The target was a metal-sensitive transcriptional repressor, or possibly a single domain of one. The site addressed lay on helices in the C-terminal part of the chain and on the short loop between them. Every structure and every effect on binding described here was predicted computationally, and none was measured.

The target had the sequence: MENATECTKECCTCRKKHRDTAEFTDLIHRLSRIEGQIRGIRGMVENDSYCVDILTQVSAAQSALNAFSRELLGNHIKTCVADDIRSGKTETVDELVKTLQKLMK

The starting design, an 83-residue minibinder, had the sequence: SPDSRRLRRAIRRFRRARRRGDSLRTIIRRAREIYRALRRRGDQASLLAAKLLGAVIELLERRPNPPVLISTIGDIADVADSL

Backbone model:
Amino acid sequence: MENATECTKECCTCRKKHRDTAEFTDLIHRLSRIEGQIRGIRGMVENDSYCVDILTQVSAAQSALNAFSRELLGNHIKTCVADDIRSGKTETVDELVKTLQKLMK
Amino acid sequence: SPDSRRLRRAIRRFRRARRRGDSLRTIIRRAREIYRALRRRGDQASLLAAKLLGAVIELLERRPNPPVLISTIGDIADVADSL
Repeated sequence: MENATECTKECCTCRKKHRDTAEFTDLIHRLSRIEGQIRGIRGMVENDSYCVDILTQVSAAQSALNAFSRELLGNHIKTCVADDIRSGKTETVDELVKTLQKLMK
Repeated sequence: SPDSRRLRRAIRRFRRARRRGDSLRTIIRRAREIYRALRRRGDQASLLAAKLLGAVIELLERRPNPPVLISTIGDIADVADSL
């Protein structure tokens, strides 16, 4: 029986941030880019930029947030949720259903 | 098994509809076919996958964020295909 006691992913039942290094780095880089996009939008507002130009940047930030969400959620489903489905455990499925309903109002 | 073949066919139809950029109505219909095929298989893993899929389809029918929810259905279908 291999080591099953260490949780390497946040979505595993331990709720910790132990992802593999590549996944962690990718998620952080995505968030850093989004932070820059938000700062850019703020600067455009402060400089009275044309509304349509600001909205174009807002749309780009929304797209980046959606891509981040798809990556994060996809990783969770392919790992923790898939494992629970295969083993007949309901906990991650029930939690995800509840979370999605709350977030997608 | 015939139930497994039904599930694989439903998954293929969903993946094709998604690639073609079919309407949201068609995407939902194909996802419901996967849901029903999982229910017909009836084993514990398939029923759990169907539970999650059904909840996502219900949310998608309200259309709060179709790109994320369609991607989520795709991920569930990939898990189901591996069962």

The site combined hydrophobic target residues (L73, I77, I85, V93, L96, V97, L100 and M104) with charged ones (R70, K78, R86 and D94). Helix 3 of the binder ran along the target from I85 and the loop residue G88 towards L100, while helix 4 followed the stretch from R70 to R86. Each mutant was made from the working design, the best obtained up to that point, and compared with it.

The predicted outcome of L52->Y for engagement of the target was a large loss. L52, in binder helix 3, had rested against target L96. The mutant could not be placed on the target with confidence, so the contacts of the tyrosine were unknown. A rigid ring ending in a hydroxyl was plausibly too large and too polar for this hydrophobic position, and leucine was retained.

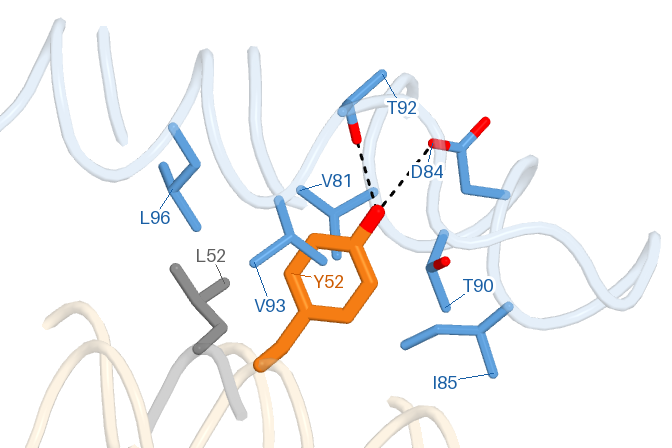
The L52->Y mutation near target V81, I85, V93 and L96, with the old side chain in gray, the new one in orange and target residues in blue. Each close-up shows one of several predicted models, with close polar atoms joined by dashes; some don't hold up in repeat predictions, and the text doesn't count them.

For L59->Y, the computed verdict was reduced binding. Further along helix 3, L59 had lain against target L100 and Q101, and with tyrosine in its place no reliable arrangement of the complex emerged. The leucine may have fitted these side chains in a way that a flat aromatic ring could not. The mutation was discarded.

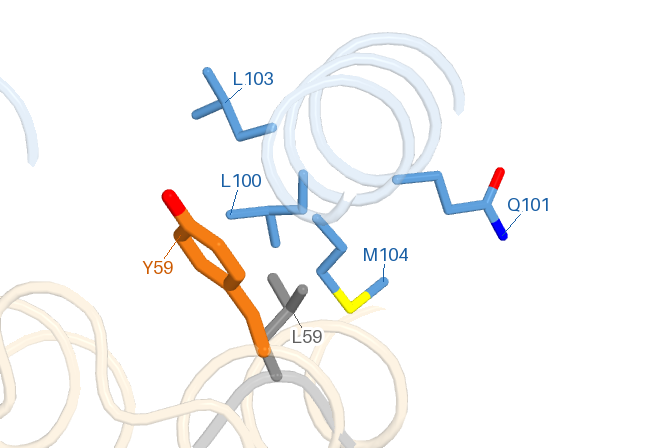
The L59->Y mutation beside target L100, Q101, L103 and M104.

Mutant A55->W was modelled as a compromised binder. In the middle of helix 3, A55 had contacted target V97, and the much larger tryptophan reached that residue but no other. Its bulk therefore seemed to offer little where the helices already lay close together. A salt bridge gained between binder D75 and target K78 did not compensate, and alanine was kept.

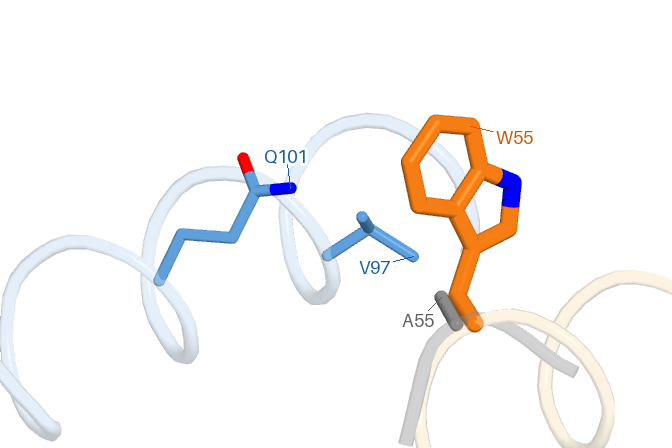
The A55->W mutation with target V97 and Q101.

With A55->E, L59->A and P67->A introduced together, the target was expected to be held far more weakly. The binder lost any well-defined placement. Glutamate brought a charge to the position facing target V97, and alanine removed most of the side chain that had covered target L100 and Q101; P67, in helix 4, had only grazed target R70. The helix 3 mutations were the likelier causes, although none was tested separately, and all three were dropped.

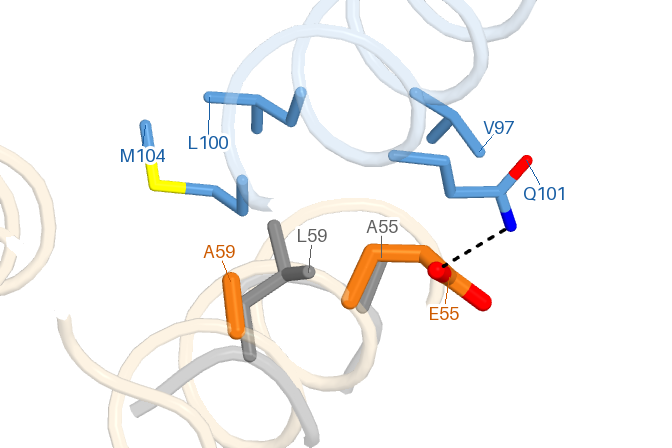
The L59->A and A55->E mutations opposite target V97, L100, Q101 and M104.

The prediction for Q44->S was that binding would be essentially unchanged. Q44, early in helix 3, had touched target G88 and hydrogen-bonded to its backbone. The shorter serine scarcely reached that loop, while binder L48 gained contact with target V93. The hydrogen bond thus appeared dispensable, but with no advantage to the mutant, glutamine stayed.

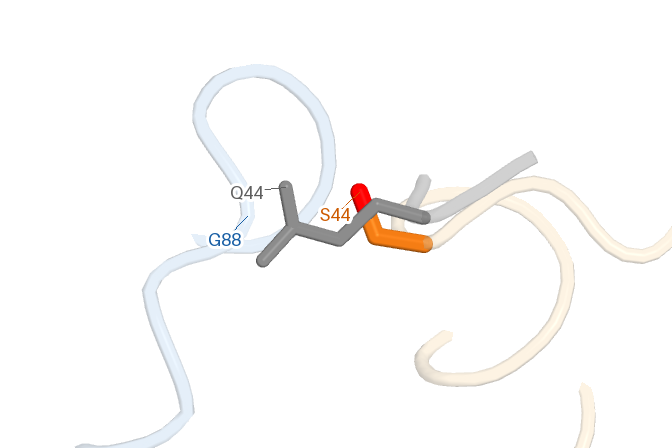
The Q44->S mutation next to target G88.

The combination of Q44->E, L52->I and L59->I resulted in a predicted loss of engagement. No dependable model of the complex was obtained. Glutamate lacks the amide with which Q44 could donate a hydrogen bond to target G88, though the serine mutant suggested that this bond mattered little. Isoleucine preserves hydrophobicity but branches closer to the backbone and is less favorable in a helix, which may have disturbed the fit against target L96 and L100. The working design was left as it was.

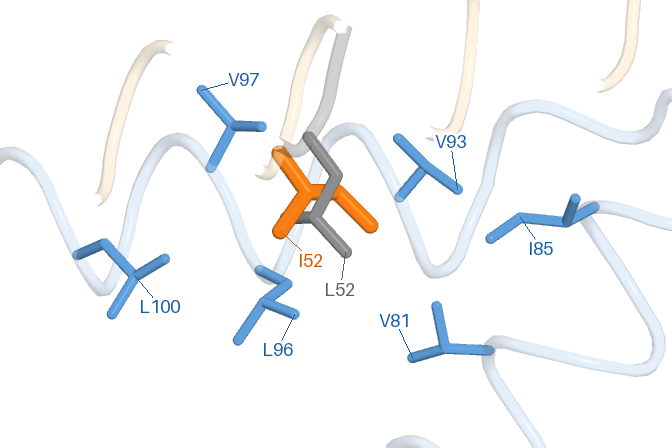
The L52->I mutation among target V81, I85, V93, L96, V97 and L100.

On A45->F with D75->G, the computed verdict was greatly reduced binding. A45 in helix 3 had sat against target I85, and D75 in helix 4 against target I77. The position of the mutant was uncertain. Phenylalanine could have crowded a close approach to I85, whereas glycine removed a side chain and could have loosened helix 4. These effects could not be separated, and neither mutation was kept.

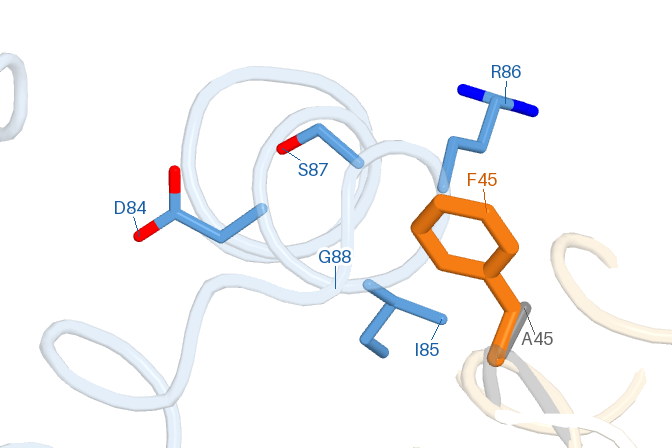
The A45->F mutation, with the mutant laid onto the pose of the earlier design, near target D84, I85, R86 and G88.

Mutant V68->L behaved in the predictions as a greatly improved binder. Near the start of helix 4, V68 had contacted target N66, R70 and M104. Leucine kept R70 and M104 and exchanged N66 for L73, while the hydrogen bond from binder N65 to target N66 disappeared. The longer side chain probably gained by reaching a hydrophobic partner, and leucine also suits a helix better than valine does. This mutant became the working design.

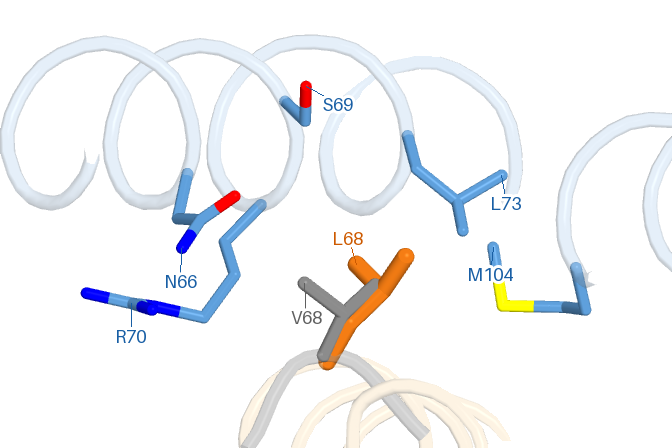
The V68->L mutation with target N66, S69, R70, L73 and M104.

Had L59->M, P67->D and L68->H been adopted, the target would, by prediction, have been held much more weakly. The model gave no trustworthy orientation for this mutant. Histidine put a polar ring where leucine had met target L73 and M104, and methionine replaced the leucine facing target L100 with a more flexible chain. Aspartate might have complemented target R70, but any such benefit was hidden in the combined result. The set was rejected.

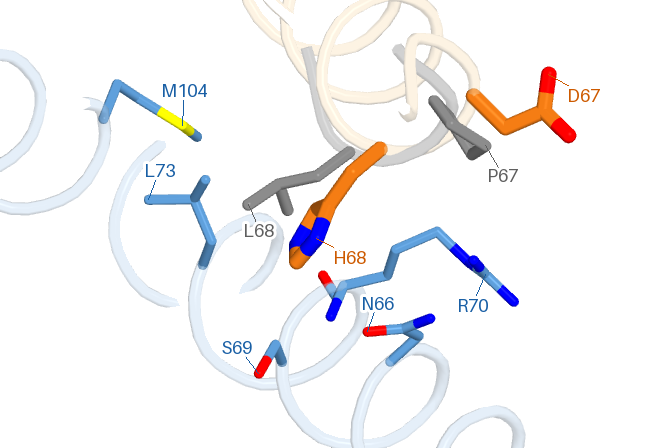
The L68->H and P67->D mutations near target R70, L73 and M104.

Together, A55->E, L59->H and L68->K were predicted to reduce binding severely. Again the complex was too uncertain for new contacts to be assigned. Each mutation put a polar or charged group opposite hydrophobic target surface, at V97, L100 and L73 respectively, and the lysine would also have approached the like-charged target R70. The cost of burying such groups offered a reasonable explanation, and none was carried forward.

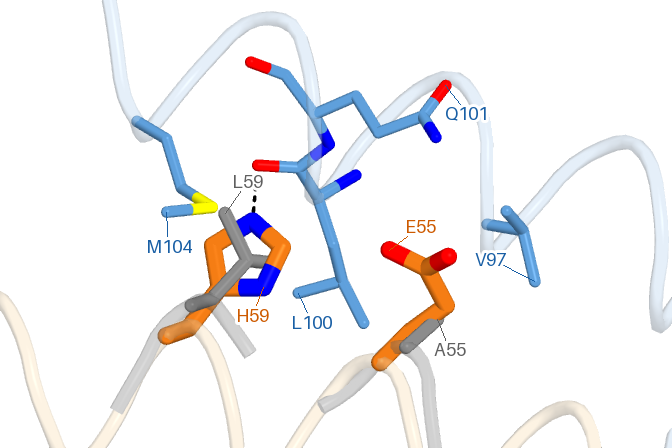
The L59->H and A55->E mutations facing target V97, L100, Q101 and M104.

The modelled outcome of P66->Q with T72->A was an improvement. In the loop before helix 4, P66 had made no persistent contact, whereas glutamine lay against target M104. In helix 4, T72 had contacted target L73, and alanine only brushed L73 and I77. The surroundings also shifted: binder R63 hydrogen-bonded to the backbone of M104, binder P64 and L68 left that residue, and L68 gained target S69. Removing the proline may have let the loop settle around M104, and alanine may have stabilized the helix, but neither could be credited alone. Both entered the working design.

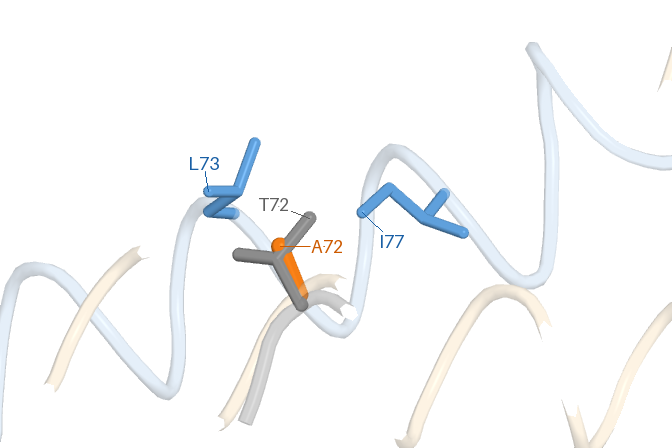
The T72->A mutation beside target L73 and I77.

For K51->R, R63->Y and P67->S, the predicted verdict was improved binding. Arginine at position 51 in helix 3 preserved the salt bridge to target D94. In the loop, tyrosine gave up the hydrogen bond of R63 to the backbone of target M104 but stayed against that residue, and aromatic rings generally pair well with methionine. Serine turned the marginal contact of P67 with target R70 into a hydrogen bond. Any of these might have contributed, and all three were carried forward.

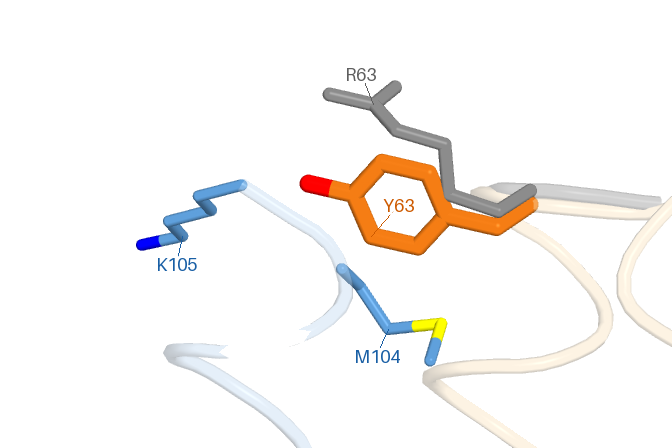
The R63->Y mutation with target M104 and K105.

Mutant S82->E was computed to be roughly equivalent to the working design. At the end of helix 4, the hydrogen bond from S82 to target R86 became a salt bridge. At the edge of an interface, competition from water may offset most of what a charge pair offers. Serine was retained.

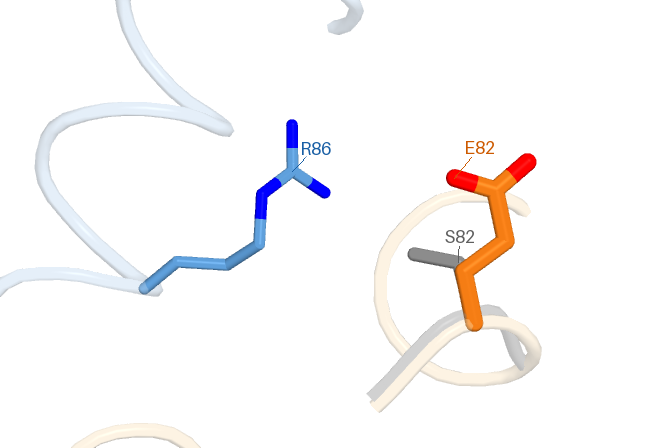
The S82->E mutation next to target R86.

With R51->M and V56->M, the target was expected to be held more weakly. Methionine at position 51 leaned on target V93 but could not form the salt bridge to D94. Also in helix 3, V56 had been only just within reach of target L100, and its replacement contacted both V97 and L100. The added hydrophobic contact apparently did not make up for the lost charge pair, although crowding at position 56 was also possible. Neither mutation was adopted.

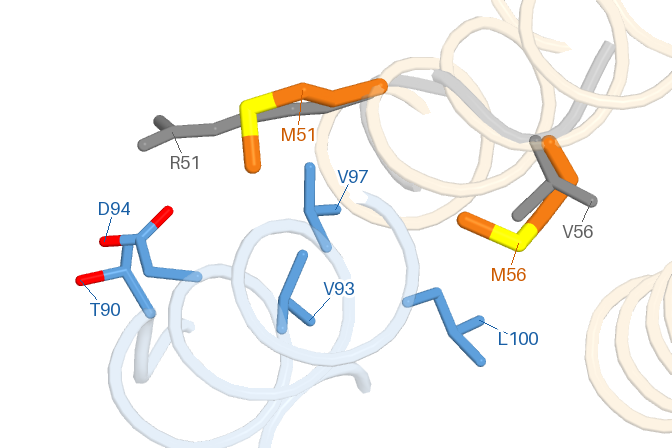
The R51->M and V56->M mutations near target V93, D94, V97 and L100.

The prediction for A49->F with R51->F was a large reduction in binding. Position 51 again traded the salt bridge with target D94 for contact with V93. F49, in helix 3, touched target I85 as alanine had, but binder A45 lost I85 and binder Q44 lost target G88. Helix 4 shifted as well, with D75 gaining target G74 and V79 moving from target I77 to K78. This pattern suggested that the ring at position 49 had wedged the helices apart, compounding the loss of charge. Both mutations were discarded.

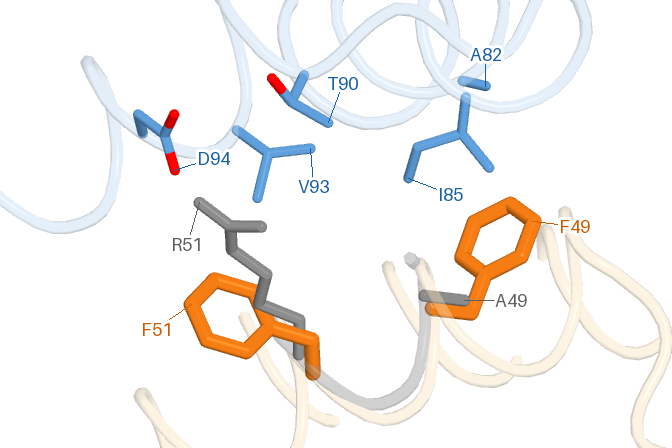
The R51->F and A49->F mutations with target I85, T90, V93 and D94.

The computed outcome of L59->V with Q66->M was a loss of engagement. Valine kept target L100 but exchanged Q101 for L103 and M104, while methionine, unlike the glutamine on M104, only skimmed L103. Binder Y63 gained contact with L103 and a hydrogen bond to its backbone. However, binder S67 lost its hydrogen bond to target R70, and binder L69 and V79 lost target M104 and I77 respectively. The binder seemed to have shifted towards the end of the target at the expense of helix 4, and the pair was not kept.

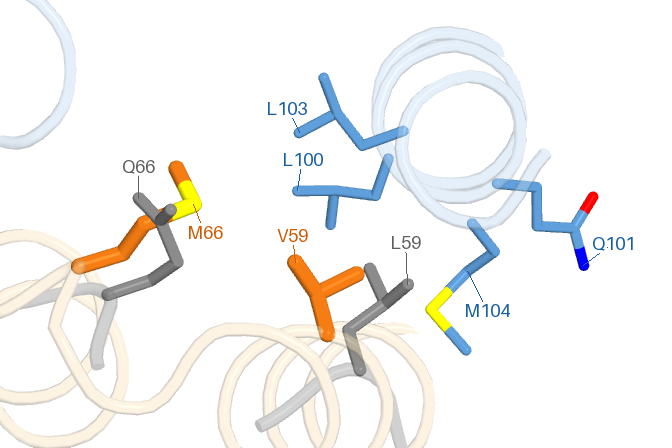
The L59->V and Q66->M mutations near target L100, Q101, L103 and M104.

The best design overall therefore carried K51->R, R63->Y, P66->Q, P67->S, V68->L and T72->A. Its interface was modelled with confidence, and its predicted binding was far better than that of the starting design.

Its sequence was: SPDSRRLRRAIRRFRRARRRGDSLRTIIRRAREIYRALRRRGDQASLLAARLLGAVIELLERYPNQSLLISAIGDIADVADSL

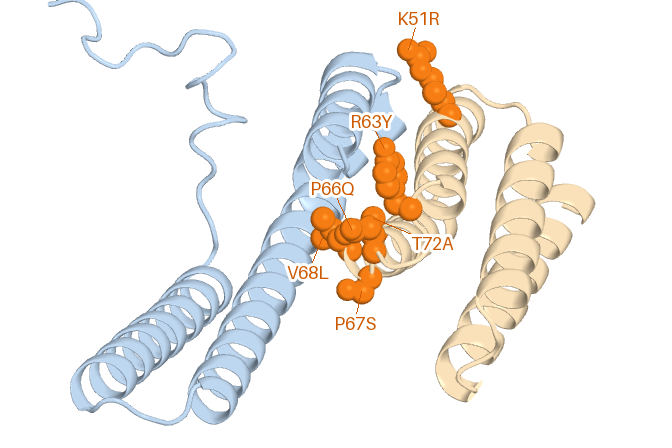
The final complex, with the target in pale blue, the binder in pale orange and the side chains that differ from the start as orange spheres.

Taken together, the predictions favored a closely fitted hydrophobic face on binder helix 3. Alanines at positions 45, 49 and 55 suited target I85 and V97, with L48 spanning I85 to V93, L52 against V93 and L96, and L59 against L100 and Q101. On helix 4, leucine at position 68, reaching target L73, gave the only predicted gain attributable to a single mutation. Around this core, the predictions favored a positive residue at position 51 for target D94 and, as parts of combined changes, Y63 and Q66 against target M104, S67 hydrogen-bonded to target R70, and alanine at position 72. Binder D75 paired with target K78 in the final model, while positions 44 and 82 tolerated the polar alternatives tried there singly. The changes to avoid, on these predictions, were aromatic bulk at the alanines and leucines of helix 3 and, judging from combined mutants, polar or charged groups at positions 55, 59 and 68 and the exchange of the D94 salt bridge for hydrophobic contact.